A nanobody against a Trifolium medium tRNA-binding arm domain protein

The target, a valyl-tRNA synthetase tRNA-binding arm domain-containing protein from Trifolium medium: MANRDDISYHLTVKGVQNAIAKLQRKIDHIERLNPQFYRTVNGVQVPTPRSCDAKIAELNAEKQEREAELRQLLENPPKNSGSG

The starting nanobody, numbered sequentially along its chain: QVQLVESGGGLVQAGGSLRLSCAVSGRTQLLAAMGWFRQAPGKEREFVAGIRVFGTRTYVADSAKGRFTISRDNAKNSVYLQMDSLKPEDTALYYCAAQELFGSSSGFDVSSFSYWGQGTQVTVSS

Backbone model:
């Protein structure tokens, strides 16, 4: 009985970890193909806008959602972590 | 929750090499990124090199590119900075830092890192 909940939890954690890794790979690929340049505005270096910026922001938002889910899972392991 | 302990700093002549180590302990599964920062006297803390927990790409500041290499050993929960071709301008206090999962971003800004070591001094003499 206990191993079913533990197995399900472990598989869920791995699934979320894999989703985060896949999102990061997509972001890294886009950034590798689209170097970031900078310009000076009021004495401060700021990034020059890129056409890919909206897509990167979308992917980062999805990644942040998965990271929040992973954090919640890791902070709330199955009830059988104590005595049942 | 997370503790970072740097080691490997010291005094080295220009052109020499050092390898910094960072032992990471505690709830390390809650981390999204790890990196090295440095602060020279009278300057702001600046990014040197970083790696994401769920990525394979390394990130190195332009000032260190081609000379410094970051790596990670998951089995030892450790992060390393190999520093080659050292210059006097590399003299600084070097910090290991870690970023939490929820607060992660694509950047390596100082403000996005929640955990910091005490630092290890690197001094490069001419």
């Amino acid at each position: 009985m206990a191993n079913r909940d533990d197995i399900s939890y472990h598989l869920t954690v791995k699934g979320v970890q894999n989703a985060i890794a896949k999102l990061q790979r997509k972001i890294d690929h886009i950034e590798r193909l689209n170097p970031q340049f900078y310009r000076t505005v009021n004495g401060v270096q700021v990034p020059t806008p890129r056409s890919c910026d909206a897509k990167i922001a979308e992917l980062n938002a999805e990644k942040q959602e998965r990271e929040a889910e992973l954090r919640q899972l890791l902070e709330n392991p199955p009830k059988n972590s104590g005595s049942g | 929750q997370v503790q970072l302990v740097e080691s490997g700093g010291g005094l080295v002549q220009a052109g020499g090499s050092l390898r910094l180590s960072c032992a990471v302990s505690g709830r390390t599964q809650l981390l999204a990124a790890m990196g090295w920062f440095r602060q020279a006297p009278g300057k702001e803390r600046e990014f040197v090199a970083g790696i994401r927990v769920f990525g394979t790409r390394t990130y190195v500041a332009d000032s260190a590119k081609g000379r410094f290499t970051i790596s990670r050993d998951n089995a030892k929960n450790s992060v390393y900075l190999q520093m080659d071709s050292l210059k006097p301008e590399d003299t600084a206090l070097y910090y290991c830092a870690a970023q939490e999962l929820f607060g992660s971003s694509s950047g390596f800004d100082v403000s996005s890192f929640s955990y910091w070591g005490q630092g290890t001094q690197v001094t490069v003499s001419s």

The site was helical and largely polar. Structures and binding effects alike were computed, never measured. In CDR1, binder Q29 and L30 lay against target L74, whose backbone hydrogen-bonded to binder R27. In CDR2, binder F54 covered target Q17, I20, A21 and L70, R52 rested on target Q24, and R57 and Y59 met target D28. In CDR3, E100, L101 and F102 faced target E67 to R71. Each step was compared with the template, the best design up to then.

The first step combined L30R and L101M, and the variant's affinity was estimated to be far below the template's. Both leucines had rested on target R71, with L30 also reaching target L74 and L101 target E67 and L70. The variant had no reliable pose, but an arginine beside target R71 could have been repelled.

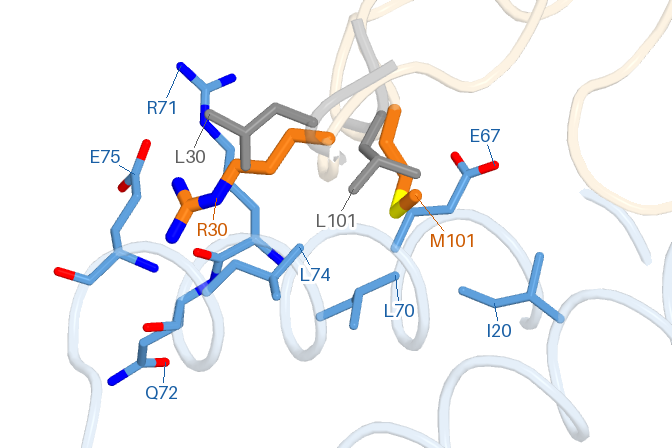
L30R and L101M overlaid on the earlier pose near target L70, R71 and L74, with old side chains gray, new ones orange and target residues blue. Each close-up shows one of several predicted models, with close polar atoms joined by dashes; the text follows the consensus of the predictions, so the two can differ.

L30E with L101I was predicted to leave a much poorer binder, again without a trustworthy pose. Glutamate could in principle pair with target R71, yet both charges had now fared badly at binder position 30. That suggested a need for nonpolar contact, although the changes to L101 could also have been responsible.

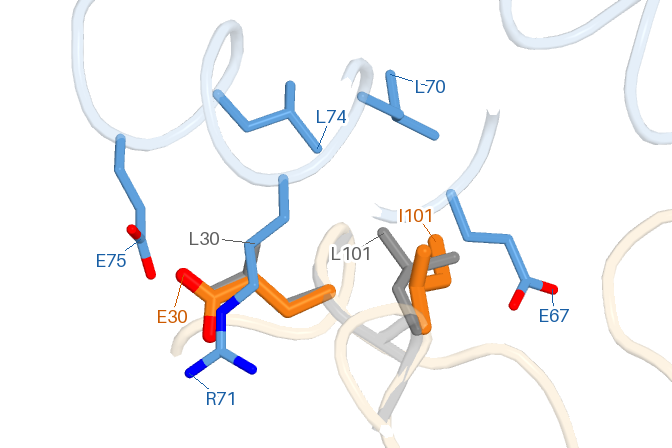
L30E and L101I overlaid on the earlier pose near target L70, R71 and L74.

Once Q29L and S106H were made, the modelled interaction was severely undermined. Binder Q29 had lain on target L74, and S106 had grazed target N60. Leucine would seem a natural partner for L74, but with no dependable pose the loss went unexplained.

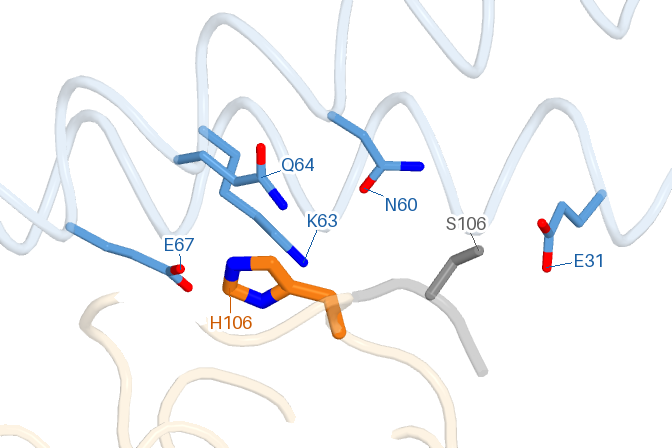
S106H overlaid on the earlier pose near target E31, N60 and K63.

With R52H and Y59D, the binder was expected to bind far worse, and no convincing complex emerged. Binder R52 had lain on target Q24, and Y59 had hydrogen-bonded to target D28. Shortening both side chains and placing an acid near D28 plausibly cost those contacts.

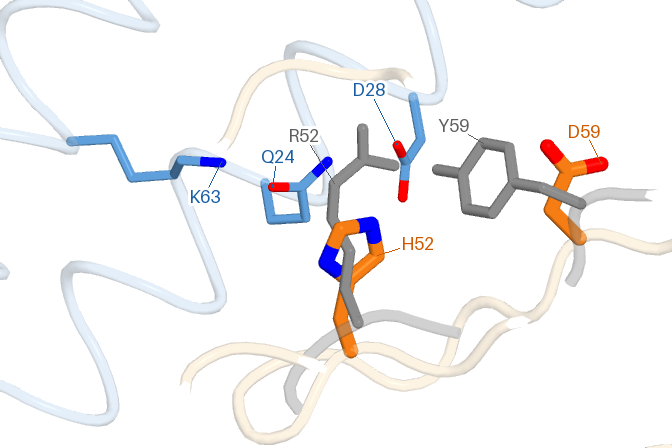
R52H and Y59D with target Q24, D28 and K63.

According to the prediction, the Q29R and S106G variant bound much worse than the template. It replaced the glutamine on target L74 with a charge and removed the side chain near target N60. The pose was too uncertain to show which mattered.

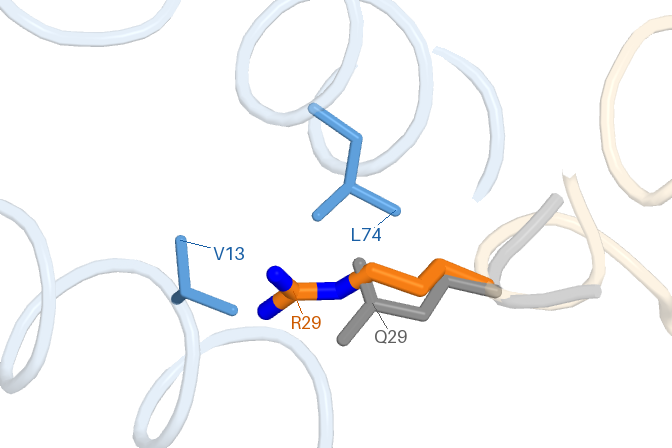
Q29R overlaid on the earlier pose near target V13 and L74.

One would expect the next variant, L30V with S105T, to bind more weakly. Binder S105 had no consistent target contact, while valine may have been too short to span target R71 and L74 as leucine did. No reliable pose was available to confirm this.

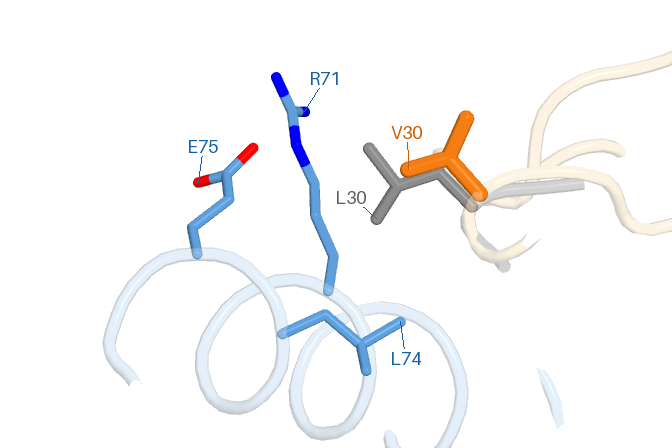
L30V with target R71, L74 and E75.

For R57D with S106N, estimated affinity was far higher than the template's. Binder R57 had rested on target D28, whereas D57 lay against target R25 and formed a salt bridge with it. N106 went beyond serine's glancing contact, hydrogen-bonding to target N60 and resting on target Q24. The pose shifted, settling binder Y59 onto target D28 and R32 and taking binder R52 away from the like charge of target K63. The new polar pairs apparently outweighed the loss of binder R27's hydrogen bond and binder E100's salt bridge to target R71. Both substitutions entered the template.

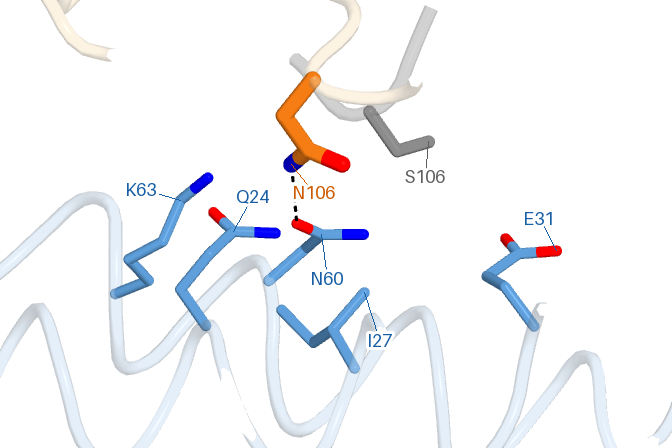
S106N with target Q24, I27, E31, N60 and K63.

D57N with L101A was predicted to make a poorer binder. Binder N57 still touched target R25 but, being neutral, lost the salt bridge, a likely cause. A101 kept leucine's contact with target E67, and new backbone hydrogen bonds from binder F102 evidently did not compensate.

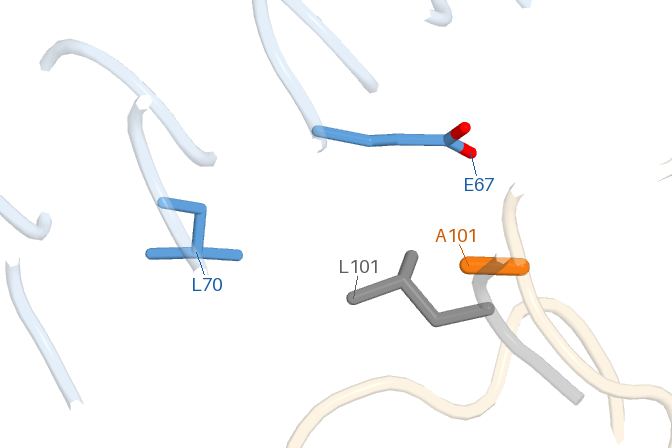
L101A with target E67 and L70.

After R52K and D57G, the computed interaction was greatly weakened. In the template, binder R52 formed a salt bridge with target D28; lysine kept only the contact with target Q24. Glycine gave up the bridge to target R25, and the pose shifted. Losing both neighbouring ion pairs probably explained the drop, despite binder E100 regaining its bridge to target R71.

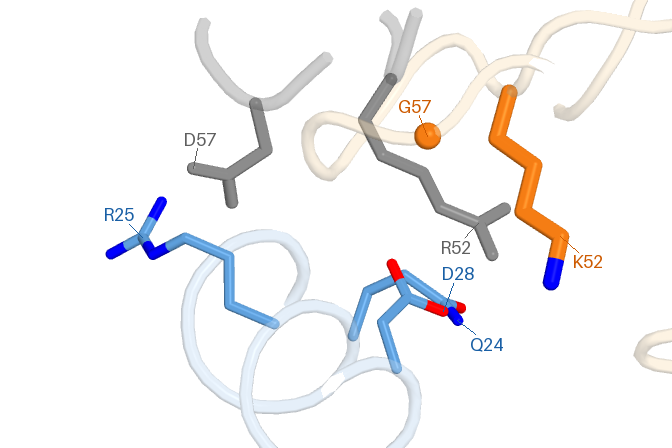
R52K and D57G with target Q24, R25 and D28.

With Y59F and L101T, binding was expected to be much worse. Binder T101 still met target E67. F59 stayed on target D28 but lacked the hydroxyl to hydrogen-bond with it, and lost contact with target R32. Binder D57 also came close to D28, so repulsion may have compounded the missing bond.

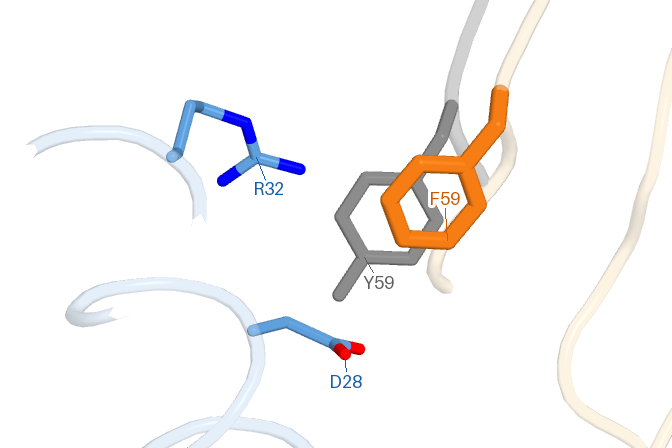
Y59F with target D28 and R32.

The prediction had the F54D and L101P variant binding far worse, with no credible pose. Binder F54 had covered target Q17, I20 and L70, a largely nonpolar patch ill suited to aspartate. Proline, replacing the leucine on target E67, may also have distorted CDR3.

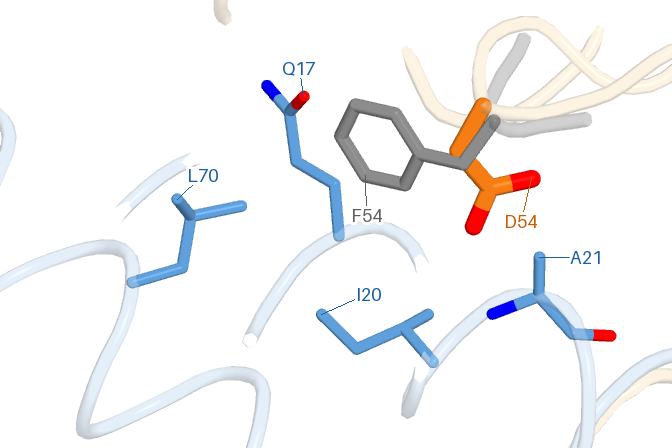
F54D overlaid on the earlier pose near target Q17, I20, A21 and L70.

One would expect Y59H with F102D to bind much more weakly. Histidine only brushed target D28, losing tyrosine's hydrogen bond. Binder F102 had lain on target E67 and R71, whereas aspartate scarcely reached E67, itself an acid. The pose moved, breaking the links from binder D57 to target R25 and from binder N106 to target N60, so the damage seemed to spread.

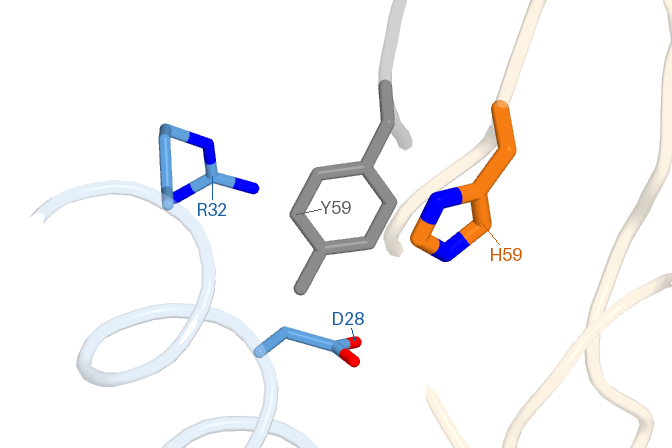
Y59H with target D28 and R32.

The affinity of the G55S and T56D variant was estimated to be higher than the template's. Binder S55 grazed target R25 as well as A21, which glycine had already brushed, and position 56 made no lasting contact before or after. The contacts hardly explained the gain, though extra negative charge near R25 might have helped. Both were carried forward.

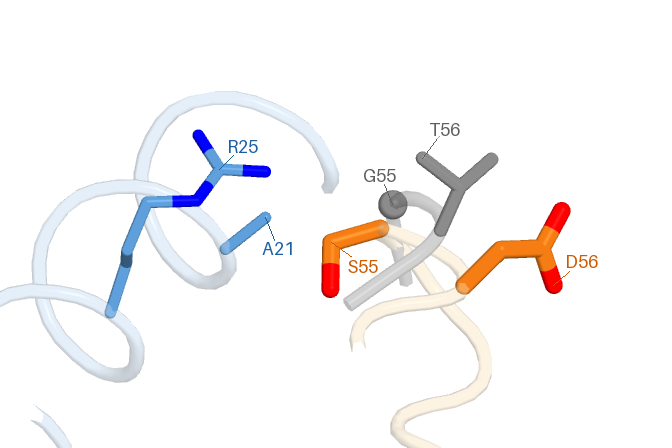
G55S and T56D with target A21 and R25.

G103A with S114N was predicted to give a better binder. Neither position held a stable target contact, before or after. However, binder F102 gained contact with target Q64 and a backbone hydrogen bond to target E67, while binder N106 moved from target Q24 to I27. The effect was presumably indirect, perhaps a firmer CDR3, since alanine is less flexible than glycine. Both joined the template.

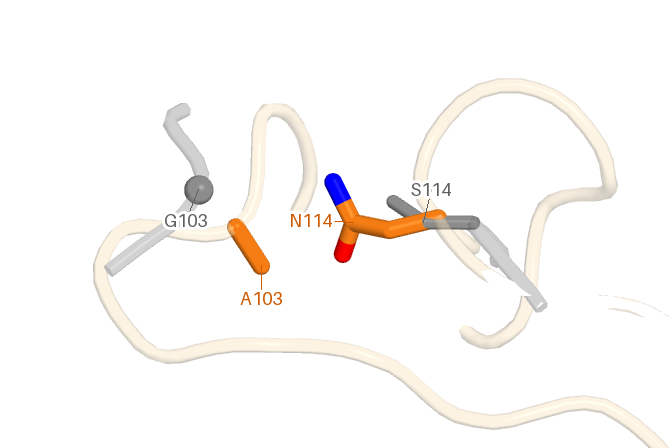
G103A and S114N, with no target residue close enough to be drawn.

Once R52K and F102E were introduced, the modelled interaction weakened. Lysine again lost the bridge to target D28, and now sat near the like charge of target K63. Binder F102 had spread over target Q64, E67, A68 and R71; glutamate covered less but formed a salt bridge with R71, as did binder E100. Those bridges apparently could not offset the losses, which included binder N106's hydrogen bond to target N60.

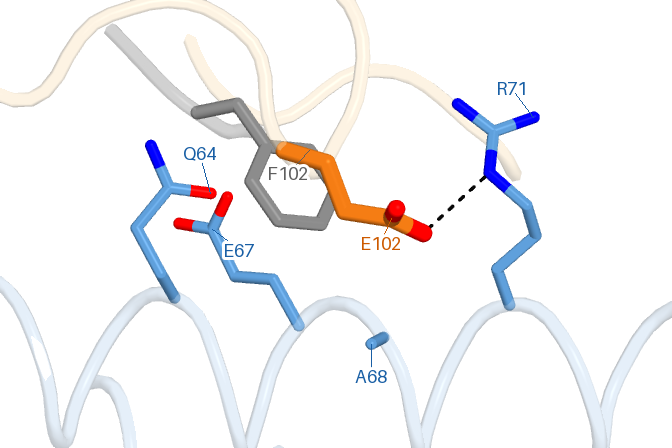
F102E with target Q64, E67, A68 and R71.

With Y59R and F102H, the binder was expected to bind worse. Arginine might have paired with target D28 but only skimmed it, giving up tyrosine's hydrogen bond. Histidine kept the backbone bond to target E67 without phenylalanine's broad packing, and binder N106 lost its hold on target E31. Fit seemed to matter more than nominal charge.

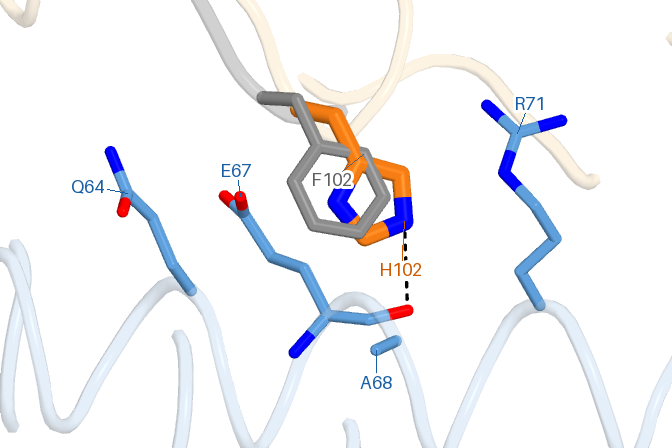
F102H with target Q64, E67, A68 and R71.

According to the prediction, R52M with S55T bound far worse. Methionine could not reproduce binder R52's bridge to target D28, and threonine added a branch where serine had skimmed target A21 and R25. Either could have mattered, as the pose was unresolved.

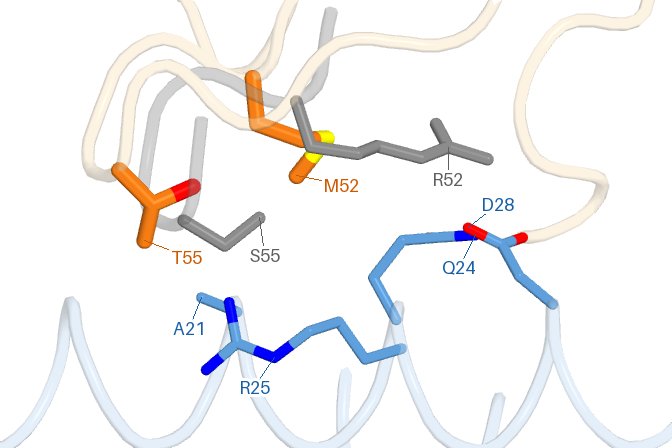
R52M and S55T with target A21, Q24, R25 and D28.

One would expect R52Y with L101F to bind much more weakly, and it too had no reliable pose. Tyrosine removed the charge facing target D28, while phenylalanine may have crowded target E67 and L70, where leucine had fitted.

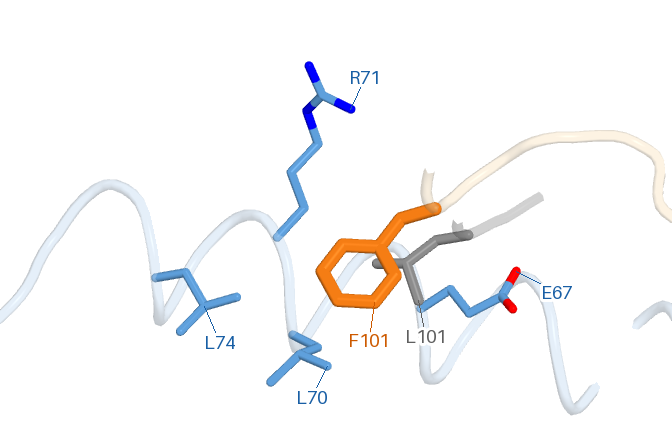
L101F with target E67, L70, R71 and L74.

The best design overall carried G55S, T56D, R57D, G103A, S106N and S114N. It had a confidently modelled interface and was predicted to bind far better than the starting nanobody.

Its sequence: QVQLVESGGGLVQAGGSLRLSCAVSGRTQLLAAMGWFRQAPGKEREFVAGIRVFSDDTYVADSAKGRFTISRDNAKNSVYLQMDSLKPEDTALYYCAAQELFASSNGFDVSSFNYWGQGTQVTVSS

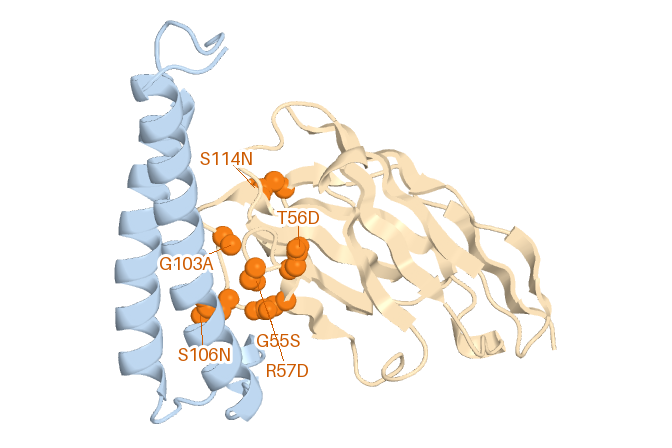
The whole final complex, with the target pale blue, the binder pale orange and side chains that differ from the start as orange spheres.

Substitutions always came in pairs, so the preferences at single positions remain inferences. The predictions favored a polar network on the binder: arginine at 52 and the tyrosine hydroxyl at 59 for target D28, aspartate at 57 for target R25, and asparagine at 106 for target E31 and N60. Alongside it they favored close packing, with binder F54 on target I20 and L70, Q29 and L30 on target L74, L101 on target E67 and L70, and F102 across target Q64, E67, A68 and R71. Small changes beside these residues could help without adding firm contacts. The predictions argued against neutralizing binder D57, putting charges in place of the packing leucines or phenylalanines, and trusting conservative swaps such as lysine at 52 or phenylalanine at 59.